Interviewer: What is the target?

Designer: A lipoprotein from Stenotrophomonas, or possibly one domain of it. The site combines a face of beta strands with the neighbouring loops. Every structure and binding effect we discuss is computed, not measured.

Interviewer: Here is the target sequence: MTLRSVVTATLLAGLFAGCASSTPRPDPGADAPRHPSIAADASPVPAFTGGGAGWSIEIASTGKGNHDATLTVAGRSNAGTLRYLGQPAGAPSSLTVLHGELGKQPTIVEIKREPCRNAEGVDTSASVQVTVEGQPQRRGCGFLAVY

And the starting design, a 64-residue minibinder: QRRTISEREADRLGRRALRAFRRGEMTVFEMVNEAGEYKNSNPEAYQRYYSHVEEALRELEARQ

The predicted pose of the binder on its target:
């Protein structure tokens, strides 16, 4: 059986060629959808005031695990931002680690909830250790606010 | 960069970092930054790495 069929397909319902731009894909950049450090990290340090002989530190939470802090040594103050590192699970909840910069110098602050008797003989609620690049480490006592 | 590592890996990396610190090749501040990369690892992993940071901090205190 020999029959030839010509099929002409003409599409004239030419509607708008969408000029909708491509949007970036919603996929995260190079990272997997799971981010290791996104756990909700309310800082356990709403405020801390403490120090030792010839020095003091004031720390105040600014939200999202960040803190404004001022270290005063011999009447000279250096301020900056410290970030909460998170609490190691299974460790005593007494240890809190903040790090960042004070006066643009790398700084680590470790606060432990524990009885601490300061140089004036006052029992305080926490001990503190401050490590600033280029300075001696400082250990002292202070009051850690709760809530 | 944030990574998930096991407790065994964290201990090994912490020991390596502590040796680098002792050789003057790594500061304790760099060690703390690395610890922050393991923040969402299992709890024992973060704690195990951080124990080596605490040792470095003790060694710094002893030098002063």

The first round changes the binder's Tyr46, with Y46N. What happens?

Designer: Tyr46, in helix 3, rests against the target's loop residues Gln87 and Pro88. Predicted affinity decreases sharply, and the variant has no reliable pose. Asparagine is short and polar, so it probably cannot replace the broad surface of a ring. The starting design stays our template, the best so far, on which each new mutation is made.

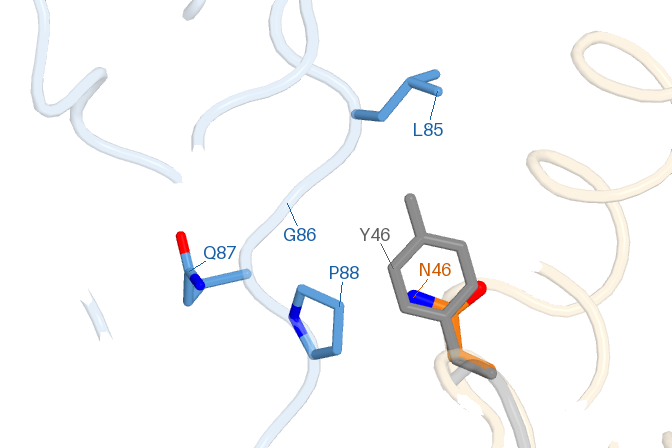
Y46N overlaid on the template's pose near target Gln87 and Pro88, with the old side chain gray, the new one orange and target residues blue. Throughout, dashed lines are the polar contacts of just the one model drawn; the text counts only contacts that most of the models share.

Interviewer: What about V32I?

Designer: Val32, in helix 2, sits against His99 and Ile108 on the target's strands. The modelled interface deteriorates badly, leaving no trustworthy placement. Isoleucine adds just one carbon, which suggests a snug fit there.

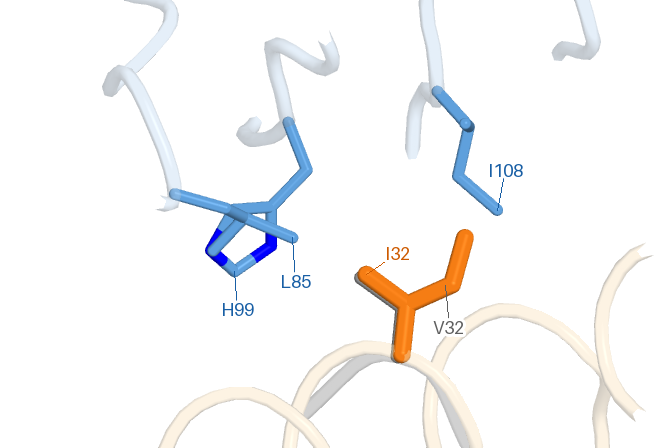
V32I overlaid on the template's pose, with target Leu85, His99 and Ile108.

Interviewer: And Q64R, at the binder's C-terminus?

Designer: Gln64 leans on target Pro136 and hydrogen-bonds to the backbone of Gln137. This variant is far inferior by the score, and its position is uncertain. A longer, charged side chain may suit that loop poorly, though the contacts do not settle why.

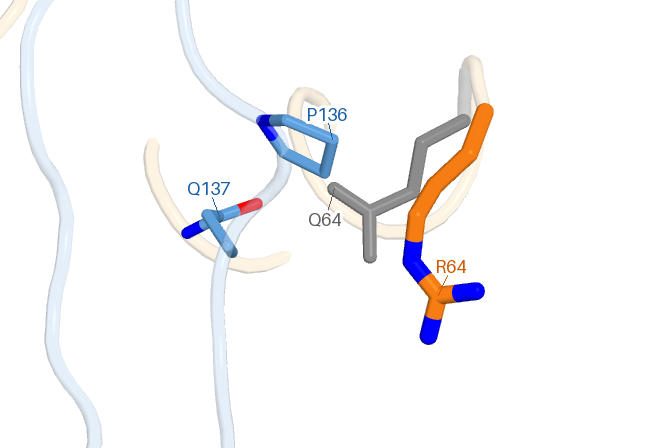
Q64R overlaid on the template's pose, beside target Pro136 and Gln137.

Interviewer: The next round pairs F29N with P43W.

Designer: Phe29, in helix 2, covers target Pro106, Thr107, Ile108, Thr131, Val132 and Glu133. Pro43, in helix 3, only grazes target Pro88. The pair is much less likely to bind, by the model, and yields no dependable complex. Losing so much ring surface is a plausible cause, but the bulky tryptophan could contribute.

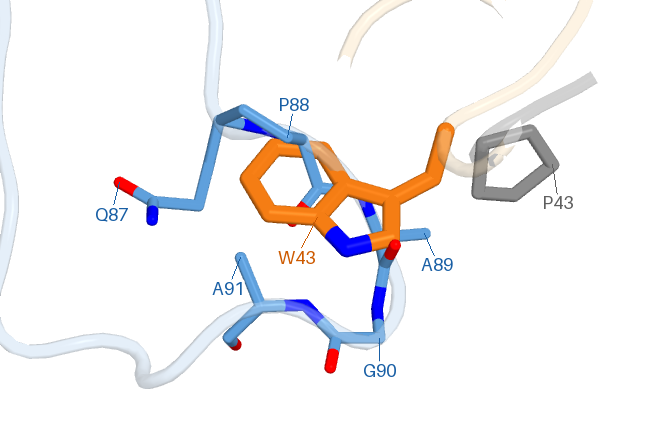
P43W overlaid on the template's pose, along the target loop from Gln87 to Ala91.

Interviewer: How do V28Y and Y50Q fare together?

Designer: Val28, in helix 2, touches target Ile108. Tyr50, in helix 3, lies on target Val97 and hydrogen-bonds to Glu110. The combination is predicted to diminish binding greatly, with no clear docking. One mutation may crowd the strands while the other strips away packing, and their effects cannot be separated.

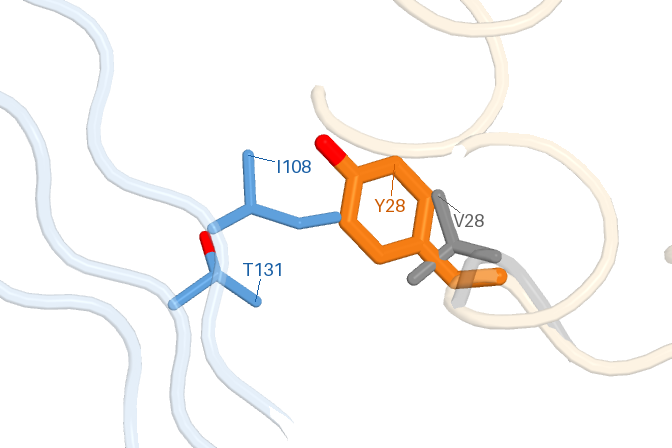
V28Y overlaid on the template's pose, near target Ile108 and Thr131.

Interviewer: What does F29L do alone?

Designer: It replaces the ring spanning the target patch around Ile108 and Thr131. Predicted affinity decreases steeply, and the pose becomes unreliable. Leucine is still hydrophobic, so the position seems to need phenylalanine's size and flat shape too.

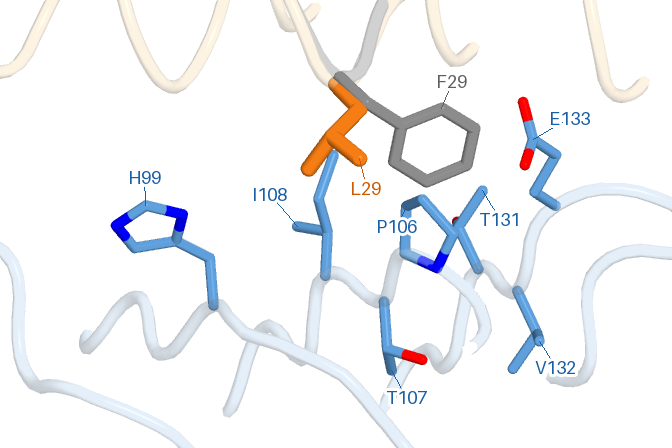
F29L overlaid on the template's pose, among target residues including Pro106, Ile108, Thr131 and Glu133.

Interviewer: Then comes A35M with Y46F.

Designer: Ala35, in helix 2, has no lasting contact with the target, while Tyr46 touches target Gln87 and Pro88. The modelled interface improves greatly, and this becomes the template. Met35 reaches target Leu85, and Phe46 lies against Leu85, Gly86 and Pro88. They probably form a hydrophobic cluster around that leucine, though neither mutation can take the credit alone.

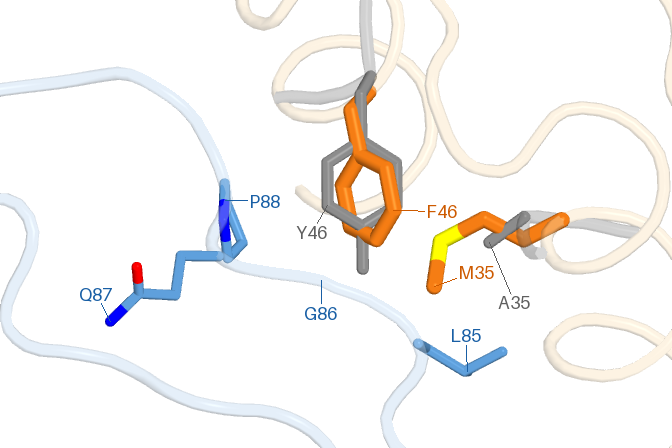
Y46F and A35M, with target Leu85, Gly86, Gln87 and Pro88.

Interviewer: On that template, what about F29I and Y50M?

Designer: Phe29 holds its usual patch, and Tyr50 now touches target Pro88, Leu95 and Val97 while bonding to Glu110. By the score, the variant is far inferior, without a credible pose. Both replacements are hydrophobic, but neither offers a flat ring, and methionine cannot donate tyrosine's hydrogen bond. Either loss could matter.

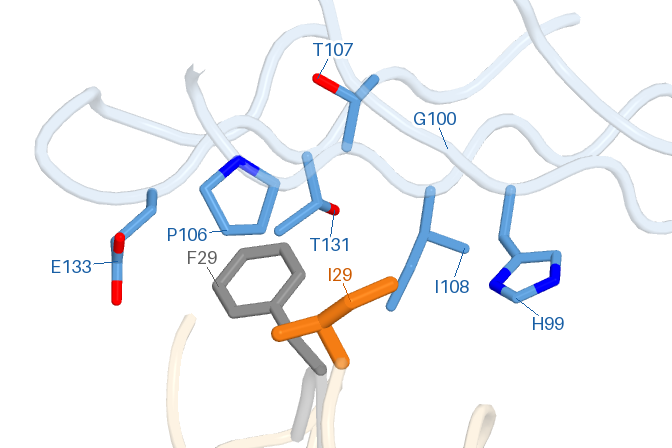
F29I overlaid on the template's pose, with target residues including His99, Pro106, Ile108 and Thr131.

Interviewer: And F46Q?

Designer: Phe46 is nestled against target Leu85, Gly86 and Pro88. Glutamine is predicted to diminish binding severely, and no convincing complex emerges. As with asparagine, a polar amide looks like a poor partner for leucine and proline.

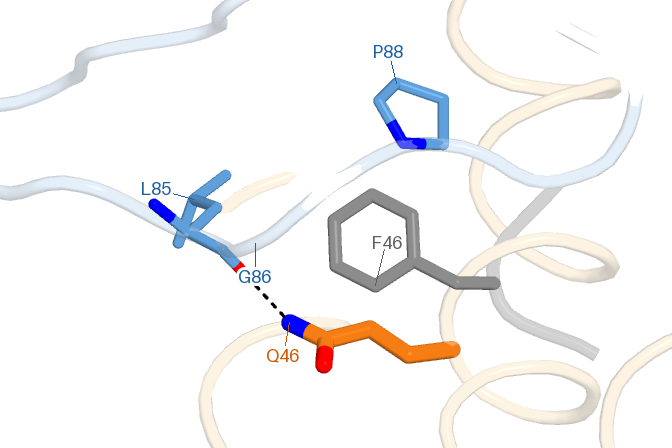
F46Q beside target Leu85, Gly86 and Pro88.

Interviewer: What happens with Q47I and Y50I?

Designer: Gln47, in helix 3, touches target Pro88, and Tyr50 bridges that proline and the target's strands. The modelled interface deteriorates heavily, with no settled arrangement. Isoleucine at 50 loses reach and the hydroxyl that meets Glu110. Two beta-branched residues might also destabilise the helix.

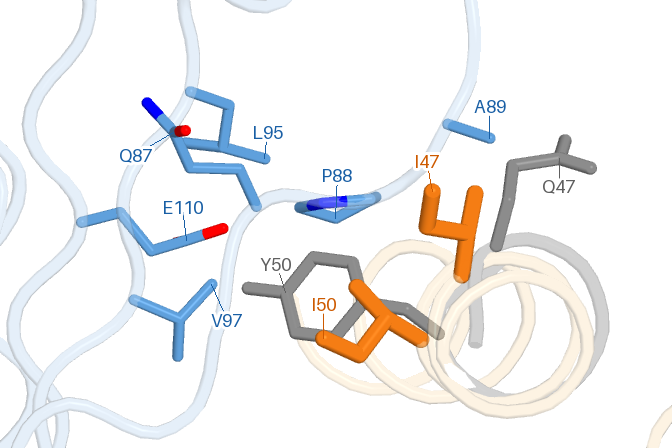
Y50I and Q47I overlaid on the template's pose, with target residues including Pro88, Leu95, Val97 and Glu110.

Interviewer: Next, E61R and Q64M.

Designer: Glu61, in helix 3, forms a salt bridge with target Arg139 and a hydrogen bond involving the backbone with Gln137. Gln64 meets target Pro136 and Gln137. The model finds this pair much less likely to bind and cannot place it confidently. Arginine facing Arg139 would turn attraction into repulsion, and methionine gives up glutamine's amide, so both are suspects.

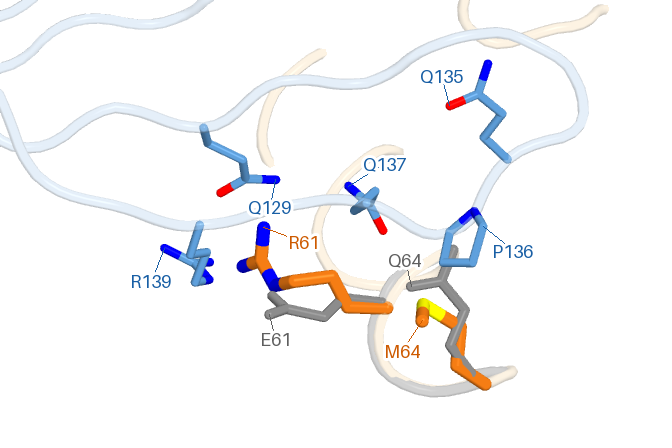
E61R and Q64M overlaid on the template's pose, near target Pro136, Gln137 and Arg139.

Interviewer: How about E54K with L57Q?

Designer: Both are in helix 3. Glu54 sits near target Glu110, a like charge, while Leu57 rests on target Thr131 and shares a backbone hydrogen bond with Gln137. Predicted affinity decreases a great deal, and the docking is uncertain. Lysine should ease the repulsion in principle, so lost leucine packing may outweigh any gain, but neither mutation appears alone.

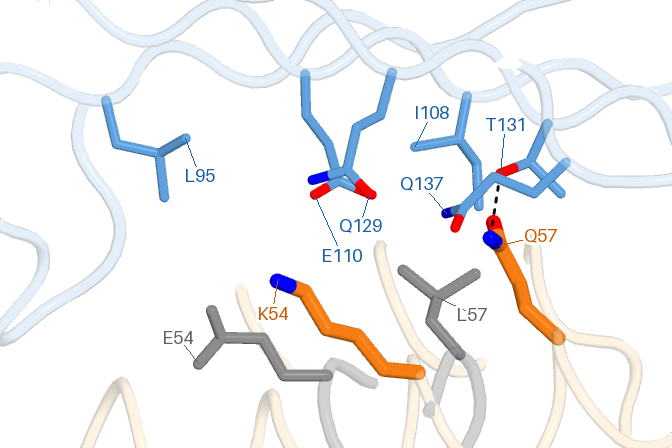
L57Q and E54K, with target residues including Glu110, Thr131 and Gln137.

Interviewer: And V32D?

Designer: Val32 still lies against target His99 and Ile108. Aspartate is far inferior by the score, with no dependable pose. Burying a charge there is probably costly. Taken with V32I, this points to a small, nonpolar side chain.

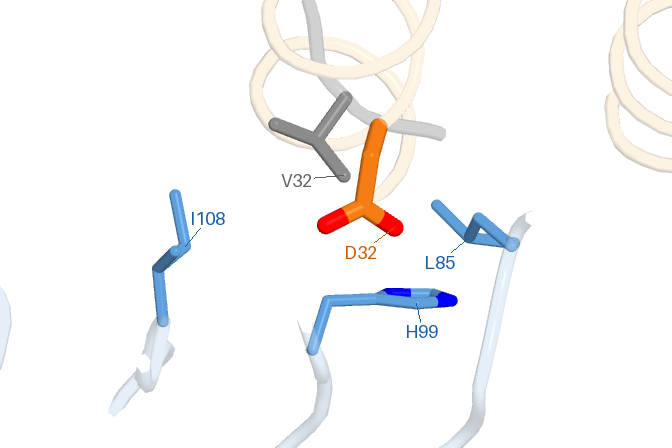
V32D among target Leu85, His99 and Ile108.

Interviewer: What does K39E do?

Designer: Lys39 lies in a binder loop. It pairs with target Asp41 in the starting design, but in this template it hydrogen-bonds to the backbone of target Tyr84. The mutation is predicted to boost binding and is carried forward. Glu39 makes no steady target contact, and Phe46 loses its packing on Pro88, so the contacts do not explain the gain.

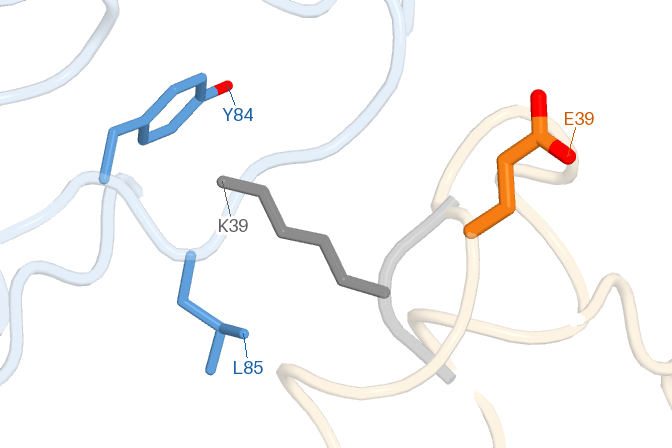
K39E near target Tyr84 and Leu85.

Interviewer: Then F46I?

Designer: Phe46 now covers target Leu85, Gly86 and Gln87. With isoleucine the modelled interface deteriorates, and the template stands. The binder shifts, and Ile46 touches only Leu85. Binder Glu39 gains a salt bridge to target Arg83, and binder Gln47 gains contacts with target Gln87 and Ala89. However, binder Asn33 loses its hydrogen bond to target His99, and binder Asn40 lets go of target Gly86. A smaller hydrophobe seems to preserve some of the fit, but less than a ring does.

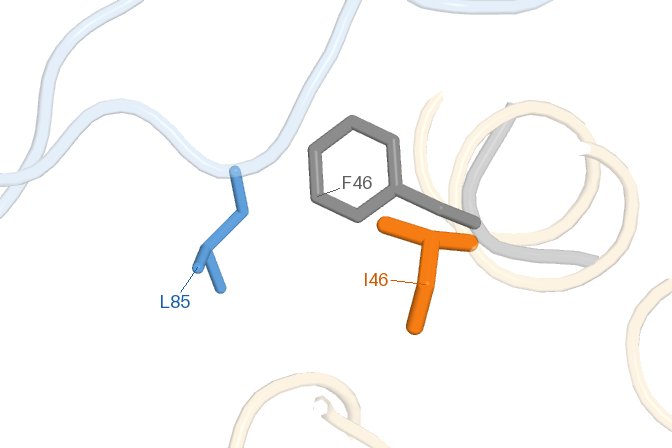
F46I beside target Leu85, with the old binder laid onto the new pose.

Interviewer: What about F29T and N42V?

Designer: Phe29 spans its patch around target Ile108 and Thr131, whereas Asn42, in a binder loop, has no consistent target partner. The variant is far less likely to bind, by the model, and lacks a reliable pose. Given F29L, losing the ring is the likelier cause, although valine might disturb the loop.

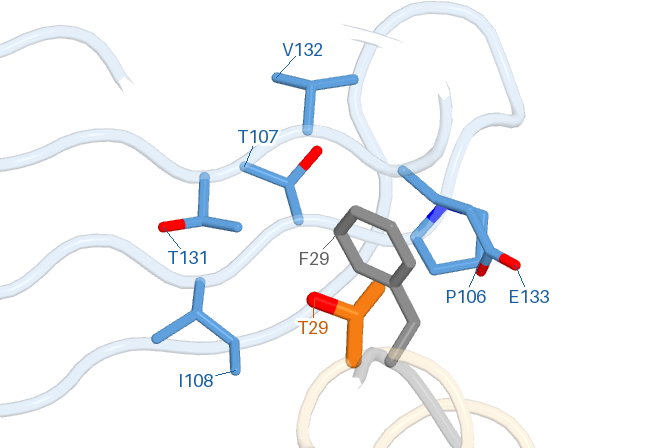
F29T with target Pro106, Thr107, Ile108, Thr131, Val132 and Glu133.

Interviewer: And N40F?

Designer: Asn40, in the same loop, touches target Gly86 and hydrogen-bonds to its backbone. Predicted affinity increases, and the mutation joins the template. Phe40 settles on target Pro88. The binder's Pro43, Phe46 and Tyr50 gain contacts with target Ala91, Pro88 and Leu85 respectively, while Phe46 leaves Gly86 and Gln64 leaves Pro136. Aromatic rings pack well on proline, which may more than repay the lost hydrogen bond.

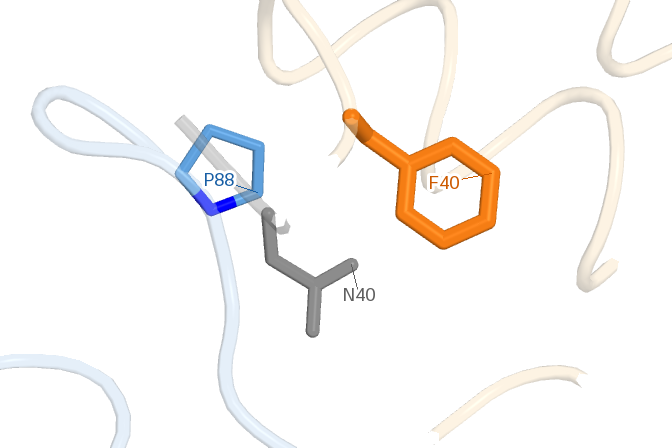
N40F beside target Pro88, with the old binder laid onto the new pose.

Interviewer: Which design comes out best overall?

Designer: That one, carrying A35M, K39E, N40F and Y46F. It is far superior to the start by the score, and its interface is predicted with confidence.

Its sequence is: QRRTISEREADRLGRRALRAFRRGEMTVFEMVNEMGEYEFSNPEAFQRYYSHVEEALRELEARQ

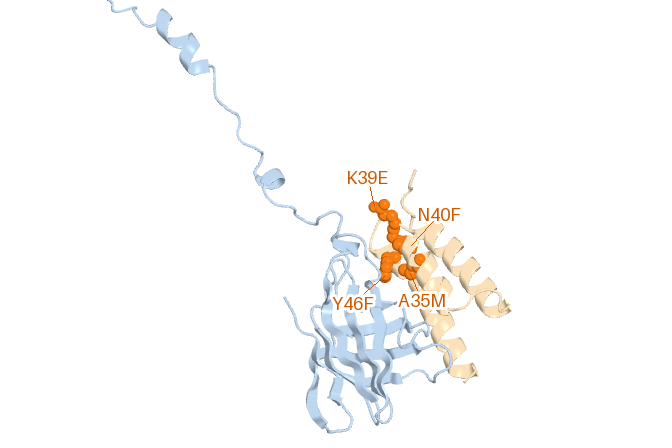
The whole final complex, with the target pale blue, the binder pale orange and side chains that differ from the start as orange spheres.

Interviewer: So what does this target want from a binder?

Designer: The predictions favor hydrophobic coverage of two areas. On the target's strands, around His99, Ile108 and Thr131, they favor phenylalanine at binder position 29 and a compact valine at 32. On the target loop bearing Leu85 and Pro88, they favor aromatic rings at binder positions 40 and 46, alongside methionine at 35. They also prefer glutamate to lysine at 39, for unclear reasons.

Binder Val28, Tyr50, Leu57 and Glu61 look worth keeping, with Tyr50 bonding to target Glu110 and Glu61 pairing with target Arg139, although each is changed only in a pair. The predictions disfavor giving up the rings at 29 and 46, even for other hydrophobes, adding bulk or charge at 32, and placing arginine at 64.